The target is Sesquipedalian, a protein from Anaeramoeba flamelloides, possibly represented here by a single domain. Its site spans a helical face that mixes hydrophobic and charged side chains, together with neighbouring strands and loops.

Target sequence: MSQQTKTKTKNETKTKEGYLFRKKVIGWKKNYFCLNGVNLTFYESRENKKLLGTIDISEAHMLPETDEKNSKHSFILTLHLPGGKSIKVSTDTQFNRDLWMKHIEENQEQTSEEN

The binder is an antibody Fv, starting from these chains: VH: EVQLQESGPSLVKPSQTLSLTCSVTGDSKTSGAISWIRKFPGNKLEYMGYILYSGSAYYHPSLKSRISITRDTSKNQYYLQLNSVTTEDTATYYCARLDLDYWGQGTSVTVSS VL: DIVLTQSPATLSVTPGDSVSLSCRASQSVSINLHWYQQKSHESPRLLIKYASTLESGIPSRFSGSGSGTDFTLSINSVETEDFGMYFCQQSSSNPVTFGGGTKLEIK

Computed backbone of the complex, before any changes:
């Protein structure tokens, strides 16, 4: 007997993954990010899935910025989390930053509809 | 399930403005983002641009002077306007989600006098 | 603009054959390379995303490989429903661009 179809539909449809540059105290580090539902998890690389952290984005407020003077990190997305915490990421193309925003927004909205 | 449907005229005269509508159902109204793509005779695909939920738009550089992409969030509709068309704008026009995973059926537009 | 060059332009095969379609990018697109199928009078259908991830609902006879500049779409044991056009698309750099396509046709 399988609950698989219903569970797959609820859990499967909202994944996004790819490389992002994560802001460190100094500089940026390229890490592999995976969004599954409201859990944004990041790893050392696609090949080396050493877990570096997991962020609950359900209540995140996103702030996009563009730094035209930095070609590698021009398109910035800051996730402001409850409790005054934040994570800052960047991409080298507006398309990739905007695609991440879209997926995060969709998963935030889907979670609200389920509650 | 996500559904996209293009609508608009099938024939436009040179120098006129092409106006197309994309109607979206089954996607989130508050987080929608839509791309416009066209396919020329001979199977060449061109990405024209996109619009985000915020209303921010990106346009292909070759079209930037004559293209406008807008939306009406209350109707979940997205609009393409291409000014000063020529016969070289004859194509099948598609709207799609930003991911390009769901596409409309396409609408054939001929620019001819 | 990143140019995607697809080869061959046309493949003529018999159902049951296995084929590979090539897409070469003019500069690295990392894993941001996607494959679409378009049959006559239909809209494009996403097959493979991010070089190698099979889209939900796509038959397992489709697979993708590659990273950087060289990418391959493979179809193991072509079926009659597989004939049509195949396009690659990159999302690494604006503007988003498509390859010129490979036509898969019955021999």
């Amino acid at each position: 007997m399988s609950q698989q179809t219903k569970t797959k539909t609820k859990n499967e449809t909202k994944t996004k993954e790819g490389y992002l540059f994560r802001k460190k105290v100094i500089g940026w580090k390229k890490n592999y990010f995976c969004l599954n539902g409201v859990n944004l998890t990041f790893y050392e690389s696609r090949e080396n899935k050493k877990l570096l952290g997991t962020i609950d984005i359900s209540e995140a407020h996103m702030l996009p910025e563009t730094d035209e003077k930095n070609s590698k990190h021009s398109f910035i997305l800051t996730l402001h989390l409850p409790g005054g915490k934040s994570i800052k990421v960047s991409t080298d193309t507006q398309f990739n930053r905007d695609l991440w925003m879209k997926h995060i927004e969709e998963n935030q909205e889907q979670t609200s509809e389920e509650n | 399930e996500v559904q996209l449907q293009e609508s608009g005229p099938s024939l436009v005269k040179p120098s006129q403005t092409l106006s197309l509508t994309c109607s979206v159902t089954g996607d989130s109204k508050t987080s929608g983002a839509i791309s416009w793509i066209r396919k020329f005779p001979g199977n060449k695909l061109e990405y024209m641009g996109y619009i985000l939920y915020s209303g921010s738009a990106y346009y292909h550089p070759s079209l930037k002077s004559r293209i406008s992409i807008t939306r009406d969030t209350s109707k979940n509709q997205y609009y393409l306007q291409l000014n000063s068309v020529t016969t070289e704008d004859t194509a099948t026009y598609y709207c799609a989600r930003l991911d390009l995973d769901y596409w409309g059926q396409g609408t054939s537009v001929t620019v001819s006098s | 603009d990143i140019v995607l060059t697809q080869s061959p332009a046309t493949l003529s095969v018999t159902p049951g054959d296995s084929v590979s379609l090539s897409c070469r990018a003019s500069q690295s697109v990392s894993i941001n390379l996607h494959w679409y199928q378009q049959k006559s009078h239909e809209s494009p259908r996403l097959l493979i995303k991010y070089a190698s991830t099979l889209e939900s609902g796509i038959p397992s006879r489709f697979s993708g490989s590659g990273s950087g500049t060289d990418f391959t779409l493979s179809i193991n044991s072509v079926e009659t429903e597989d004939f049509g056009m195949y396009f690659c698309q990159q999302s690494s750099s604006n503007p988003v661009t498509f390859g010129g396509g490979t036509k898969l046709e019955i021999k």

All structures and binding effects described here are computed, not measured. Numbering runs sequentially along each chain. Binder residues are labelled heavy or light, and unlabelled residues belong to the target. At the outset, the heavy chain lies along the helix between F95 and E109, while the light chain reaches F95, K16 and R46.

Replacing S with F at light position 91, in CDR-L3, likely makes the binder neither tighter nor looser than the starting design. Serine touches F95, and the ring touches both F95 and N96, while light Y50 and light T53 settle against E17. The added contact brings no evident benefit, and serine stays.

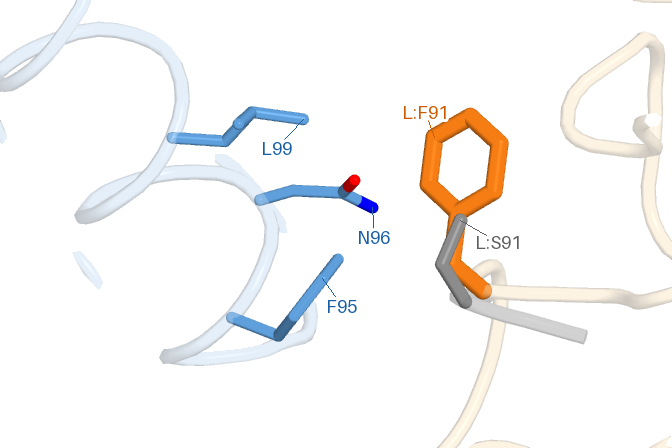
Light S to F at position 91 beside target F95, N96 and L99, with the old side chain gray, the new one orange and the target's residues blue. Only one of the repeated predictions is pictured each time, with dashes for its possible hydrogen bonds; a bond that most other predictions lack is treated as absent in the text.

One would expect the candidate with L to Y at heavy position 98, in CDR-H3, to bind far more weakly. Leucine nestles among F95, L99 and K102, whereas with tyrosine the binder cannot be placed reliably. The larger, polar-tipped ring may not fit this spot.

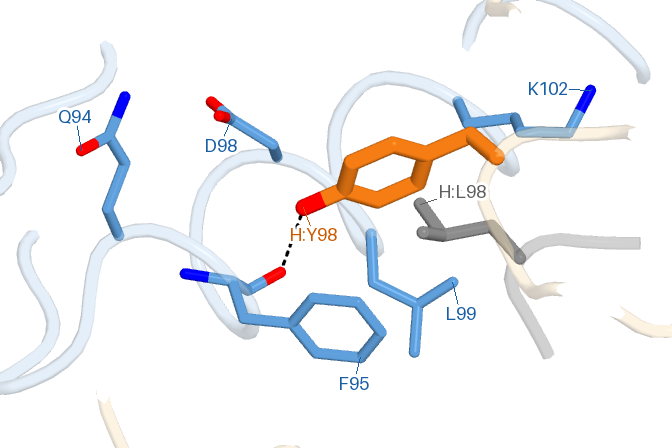
Heavy L to Y at position 98, with target F95, D98, L99 and K102.

In this model, S to D at light position 91 appears to leave the binder far better at binding. Aspartate keeps the contact with F95 and adds a backbone hydrogen bond to N96, while light N94 comes to rest on T93. A short, polar side chain may suit this place, although no salt bridge appears to account for its charge. This becomes the best design so far.

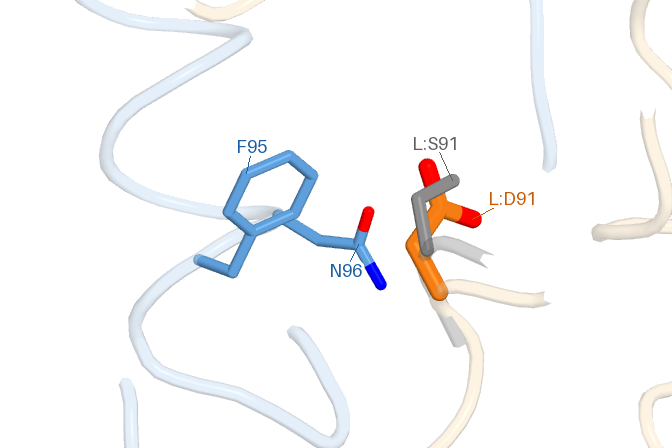
Light S to D at position 91, with target F95 and N96.

The replacement of S with Q at light position 52, in CDR-L2, is predicted to improve binding. Serine's hydrogen bond to R46 gives way to packing by the longer glutamine. Elsewhere, heavy Y58 now leans on Q94 and hydrogen-bonds to it, so the benefit may be partly indirect. Glutamine is carried forward.

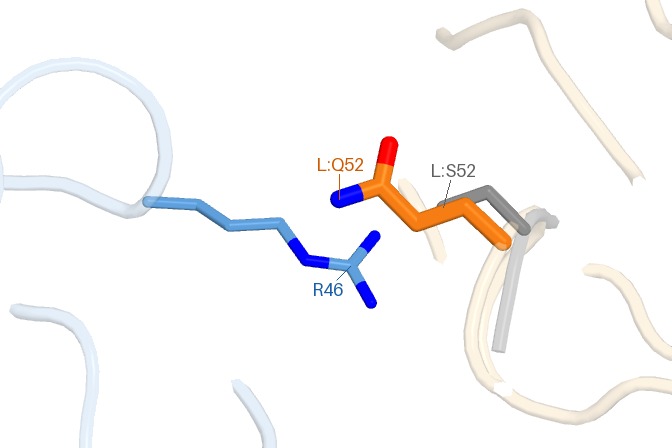
Light S to Q at position 52, with target R46.

With I to L at light position 31, in CDR-L1, the computed strength of binding shrinks sharply. Isoleucine fits against Y19, Y32 and R46. Leucine misses Y32, and light Y50 and light T53 lose their packing with E17. Since the two side chains are isomers, the position of the branch probably matters more than size or hydrophobicity.

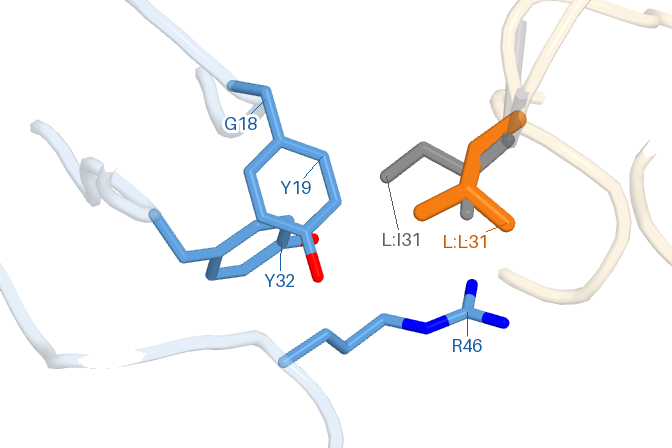
Light I to L at position 31, with target Y19, Y32 and R46.

Where D to R is made at light position 91, predicted affinity falls steeply. Arginine retains the F95 contact and the backbone bond to N96, so that bond alone cannot explain aspartate's advantage. The binder shifts, bringing heavy Y47 onto F95 but breaking the bond from heavy Y58 to Q94 and parting light I31 from Y32 and light Y50 from E17. Length, reversed charge or both may be responsible.

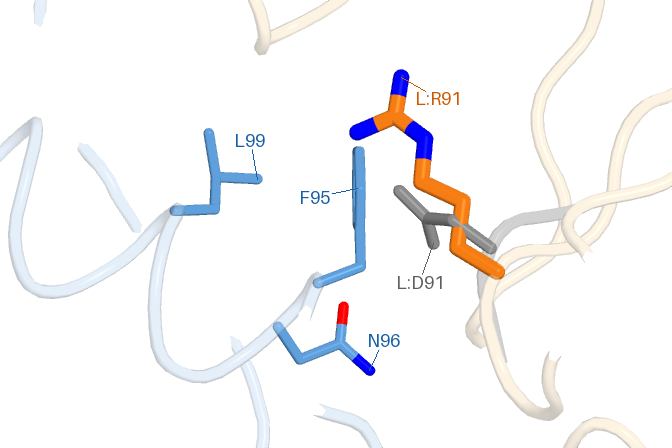
Light D to R at position 91, with target F95, N96 and L99.

Changing Y to S at heavy position 50, in CDR-H2, likely makes a far looser binder than the best design so far. Tyrosine lies against F95 and D98 and hydrogen-bonds to the latter. With serine, no dependable binding arrangement emerges, plausibly because it offers a hydroxyl without the ring's reach or surface.

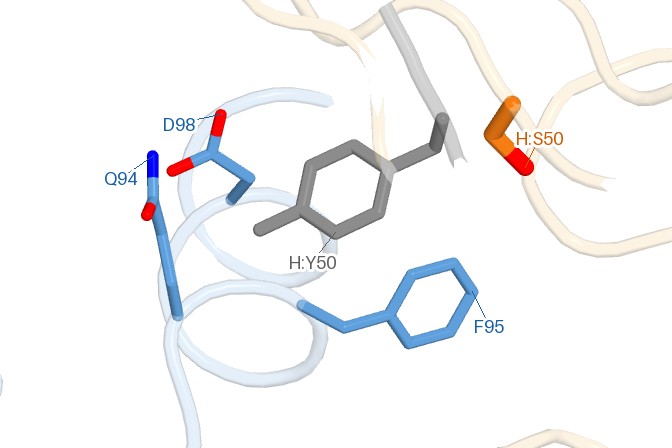
Heavy Y to S at position 50, with target Q94, F95 and D98.

One would expect T to S at heavy position 30, in CDR-H1, to leave binding about as tight. Serine keeps the hydrogen bond to E109 but gives up the packing against it. Heavy S31 gains a bond to E106, while heavy D99 loses packing with H103. Threonine's methyl group seems dispensable, but with nothing gained, it stays.

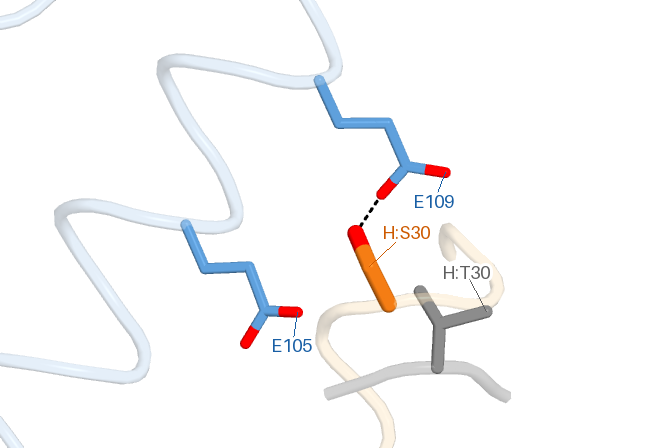
Heavy T to S at position 30, with target E105 and E109.

In this model, Y to L at light position 50 together with D to G at light position 91 appears to leave the binder worse at binding. Leucine keeps the E17 packing and the backbone bond to R46, but cannot make tyrosine's hydrogen bonds to K16 and the E17 backbone. Glycine keeps the N96 bond and loses F95. The binder also shifts, separating light I31 from Y32 and light T53 from E17. Either replacement could contribute to the decline.

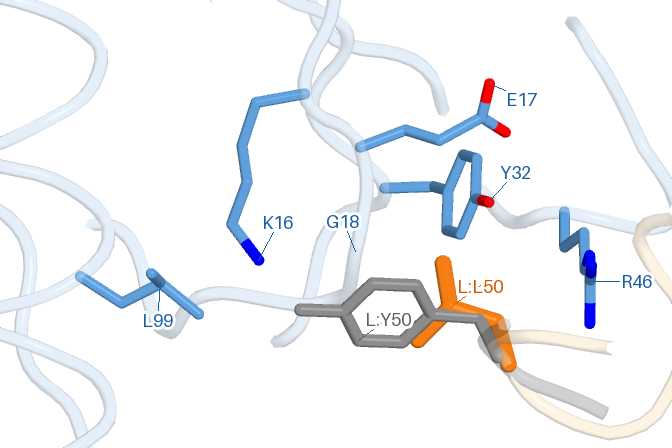
Light Y to L at position 50, with target K16, E17 and R46.

The replacement of D with M at light position 91 is predicted to weaken binding greatly. Methionine touches F95 and reaches L99, but the backbone bond to N96 disappears and heavy Y58 leaves Q94. New contacts with T15 and K16 evidently do not compensate. Despite its hydrophobic neighbours, this position seems to prefer a short acid to a long, oily chain.

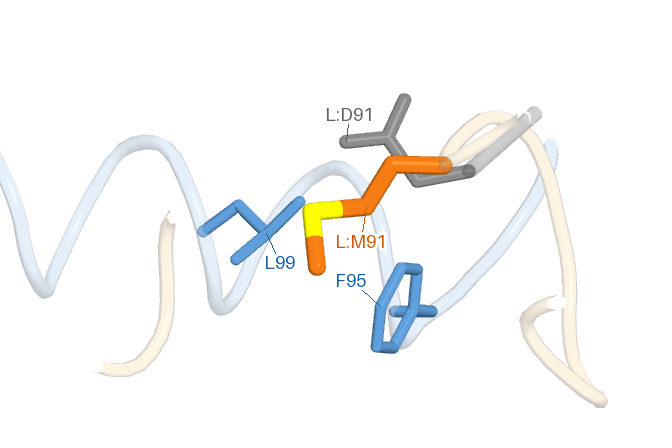
Light D to M at position 91, with target F95 and L99 and the old binder laid onto the new pose.

For the candidate with Y to T at heavy position 58 and L to G at heavy position 98, the modelled strength of binding drops markedly. Threonine has no lasting contact in place of tyrosine's hold on Q94. Glycine gives up F95 and L99 and only grazes K102. The binder moves, and heavy D99 finds a salt bridge with K14, but heavy Y50 loses its bond to D98. The cost cannot be divided between the replacements.

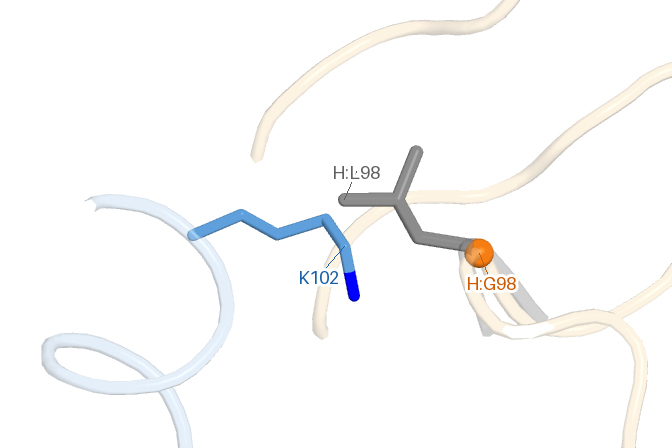
Heavy L to G at position 98, with target K102 and the old binder laid onto the new pose.

Where L to S at heavy position 52 accompanies V to I at light position 96, predicted affinity climbs. Serine all but relinquishes leucine's contact with D98, while isoleucine meets F95 as valine does, with one more carbon. Heavy Y50 gains a hydrogen bond to the F95 backbone and heavy L98 reaches D98, although heavy S28 loses its bond to E109. The pair may seat the helix more snugly, and both replacements enter the best design so far.

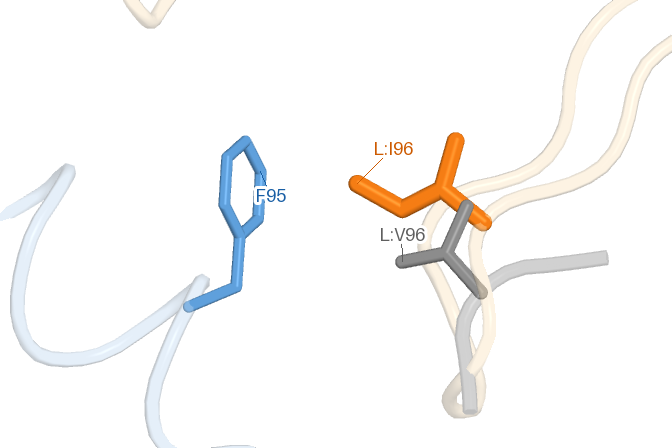
Light V to I at position 96, with target F95.

Combining Y to F at heavy position 50 with D to G at light position 91 likely makes the binder far looser. No trustworthy complex is obtained. Phenylalanine lacks the hydroxyl for tyrosine's bonds to D98 and the F95 backbone, and glycine removes another side chain from F95. This fits a role for the hydroxyl without isolating it.

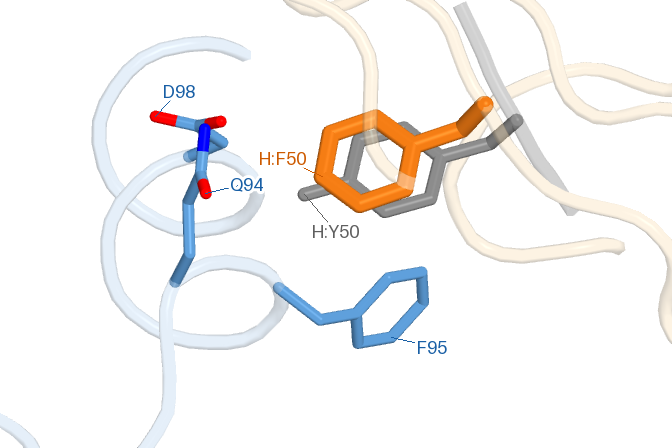
Heavy Y to F at position 50, with target Q94, F95 and D98.

One would expect the candidate with Y to H at heavy position 102 and N to D at light position 94 to bind about as tightly as the best design so far. Histidine loses tyrosine's contact with K14, while aspartate rests on T93 as asparagine does. Heavy R97 leaves the like-charged K14 and pairs with E106, and heavy D99 loses packing with H103. These effects may offset one another, and neither replacement is kept.

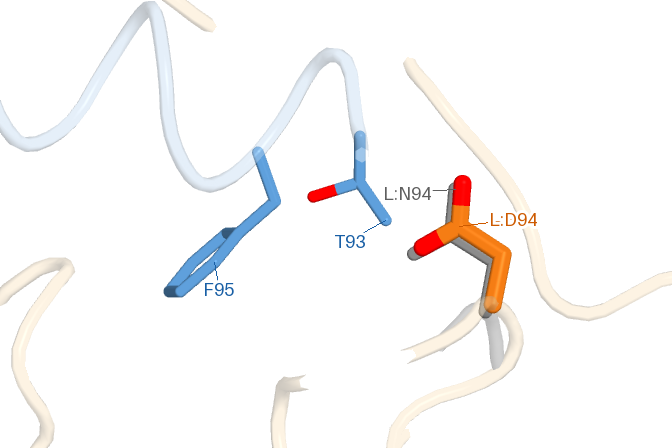
Light N to D at position 94, with target T93 and F95.

In this model, Y to D at heavy position 58 with Y to R at heavy position 102 appears to leave the binder worse at binding. The tyrosines engage Q94 and K14 respectively, and neither new side chain holds a steady contact. Losing Q94 is a plausible cause, since the previous candidate tolerates losing the K14 contact, but arginine's charge could also matter.

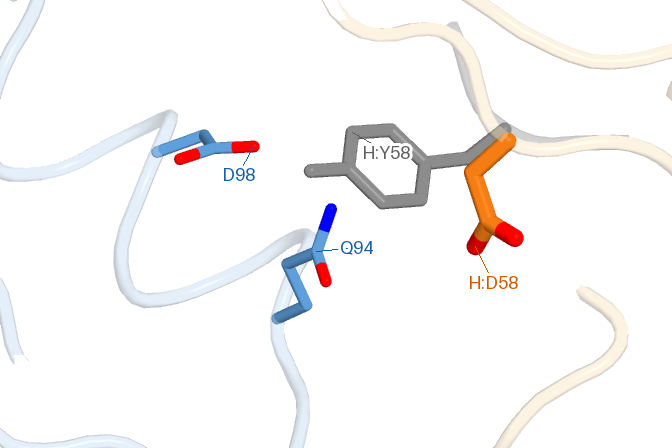
Heavy Y to D at position 58, with target Q94 and D98.

The replacement of Y with W at light position 50, in CDR-L2, is predicted to weaken binding. Tryptophan lies against K16 and E17 and keeps the backbone bond to R46, but the hydrogen bond to K16 is lost. So are the bonds from light K49 to the T15 backbone and from light T53 to E17. A larger ring seems a poor exchange for this polar network.

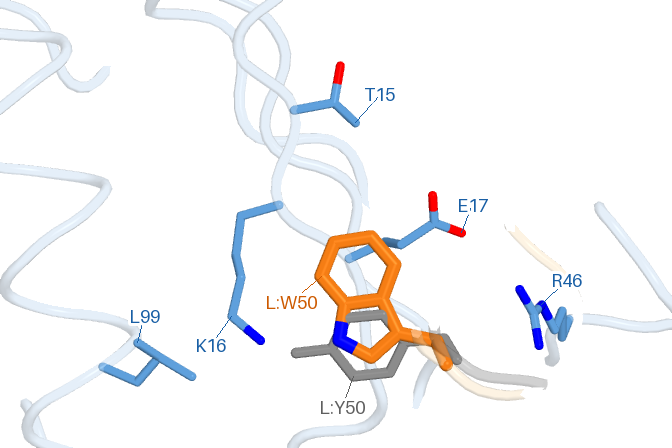
Light Y to W at position 50, with target T15, K16, E17 and R46.

The best design overall carries S to D at light position 91, S to Q at light position 52, V to I at light position 96 and L to S at heavy position 52. It is predicted to bind far better than the start, with a confidently modelled interface.

Its sequences are: VH: EVQLQESGPSLVKPSQTLSLTCSVTGDSKTSGAISWIRKFPGNKLEYMGYISYSGSAYYHPSLKSRISITRDTSKNQYYLQLNSVTTEDTATYYCARLDLDYWGQGTSVTVSS VL: DIVLTQSPATLSVTPGDSVSLSCRASQSVSINLHWYQQKSHESPRLLIKYAQTLESGIPSRFSGSGSGTDFTLSINSVETEDFGMYFCQQDSSNPITFGGGTKLEIK

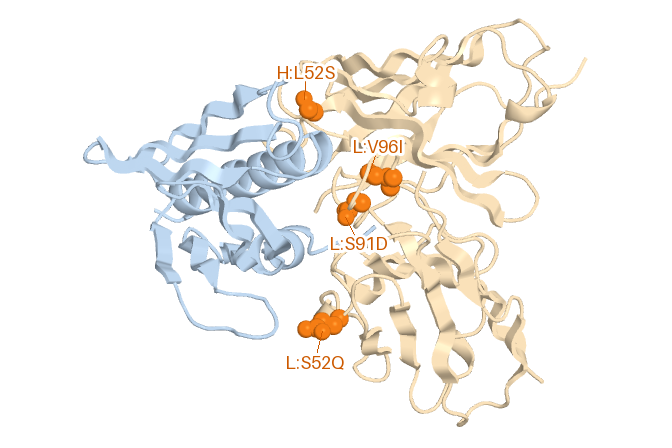
The whole final complex, with the target pale blue, the binder pale orange and the side chains that differ from the start as orange spheres.

The predictions favor a binder that surrounds F95 with tyrosine at heavy 50, leucine at heavy 98 and aspartate at light 91. The tyrosine offers both a ring and hydrogen bonds, the leucine a compact hydrophobic fit, and the aspartate a short acidic side chain. Isoleucine at light 96 joins them, supported only in combination with serine at heavy 52. Nearby, heavy Y58 holds Q94 and heavy D99 pairs with K102.

On the strands and loops, the predictions favor isoleucine at light 31 against Y19, Y32 and R46, tyrosine at light 50 bonding to K16, and glutamine at light 52 along R46. Heavy 30 accepts either threonine or serine. They weigh against arginine or methionine at light 91, tyrosine at heavy 98, serine at heavy 50, leucine at light 31 and tryptophan at light 50. On this target, matched shape and preserved hydrogen bonds appear to count for more than added bulk.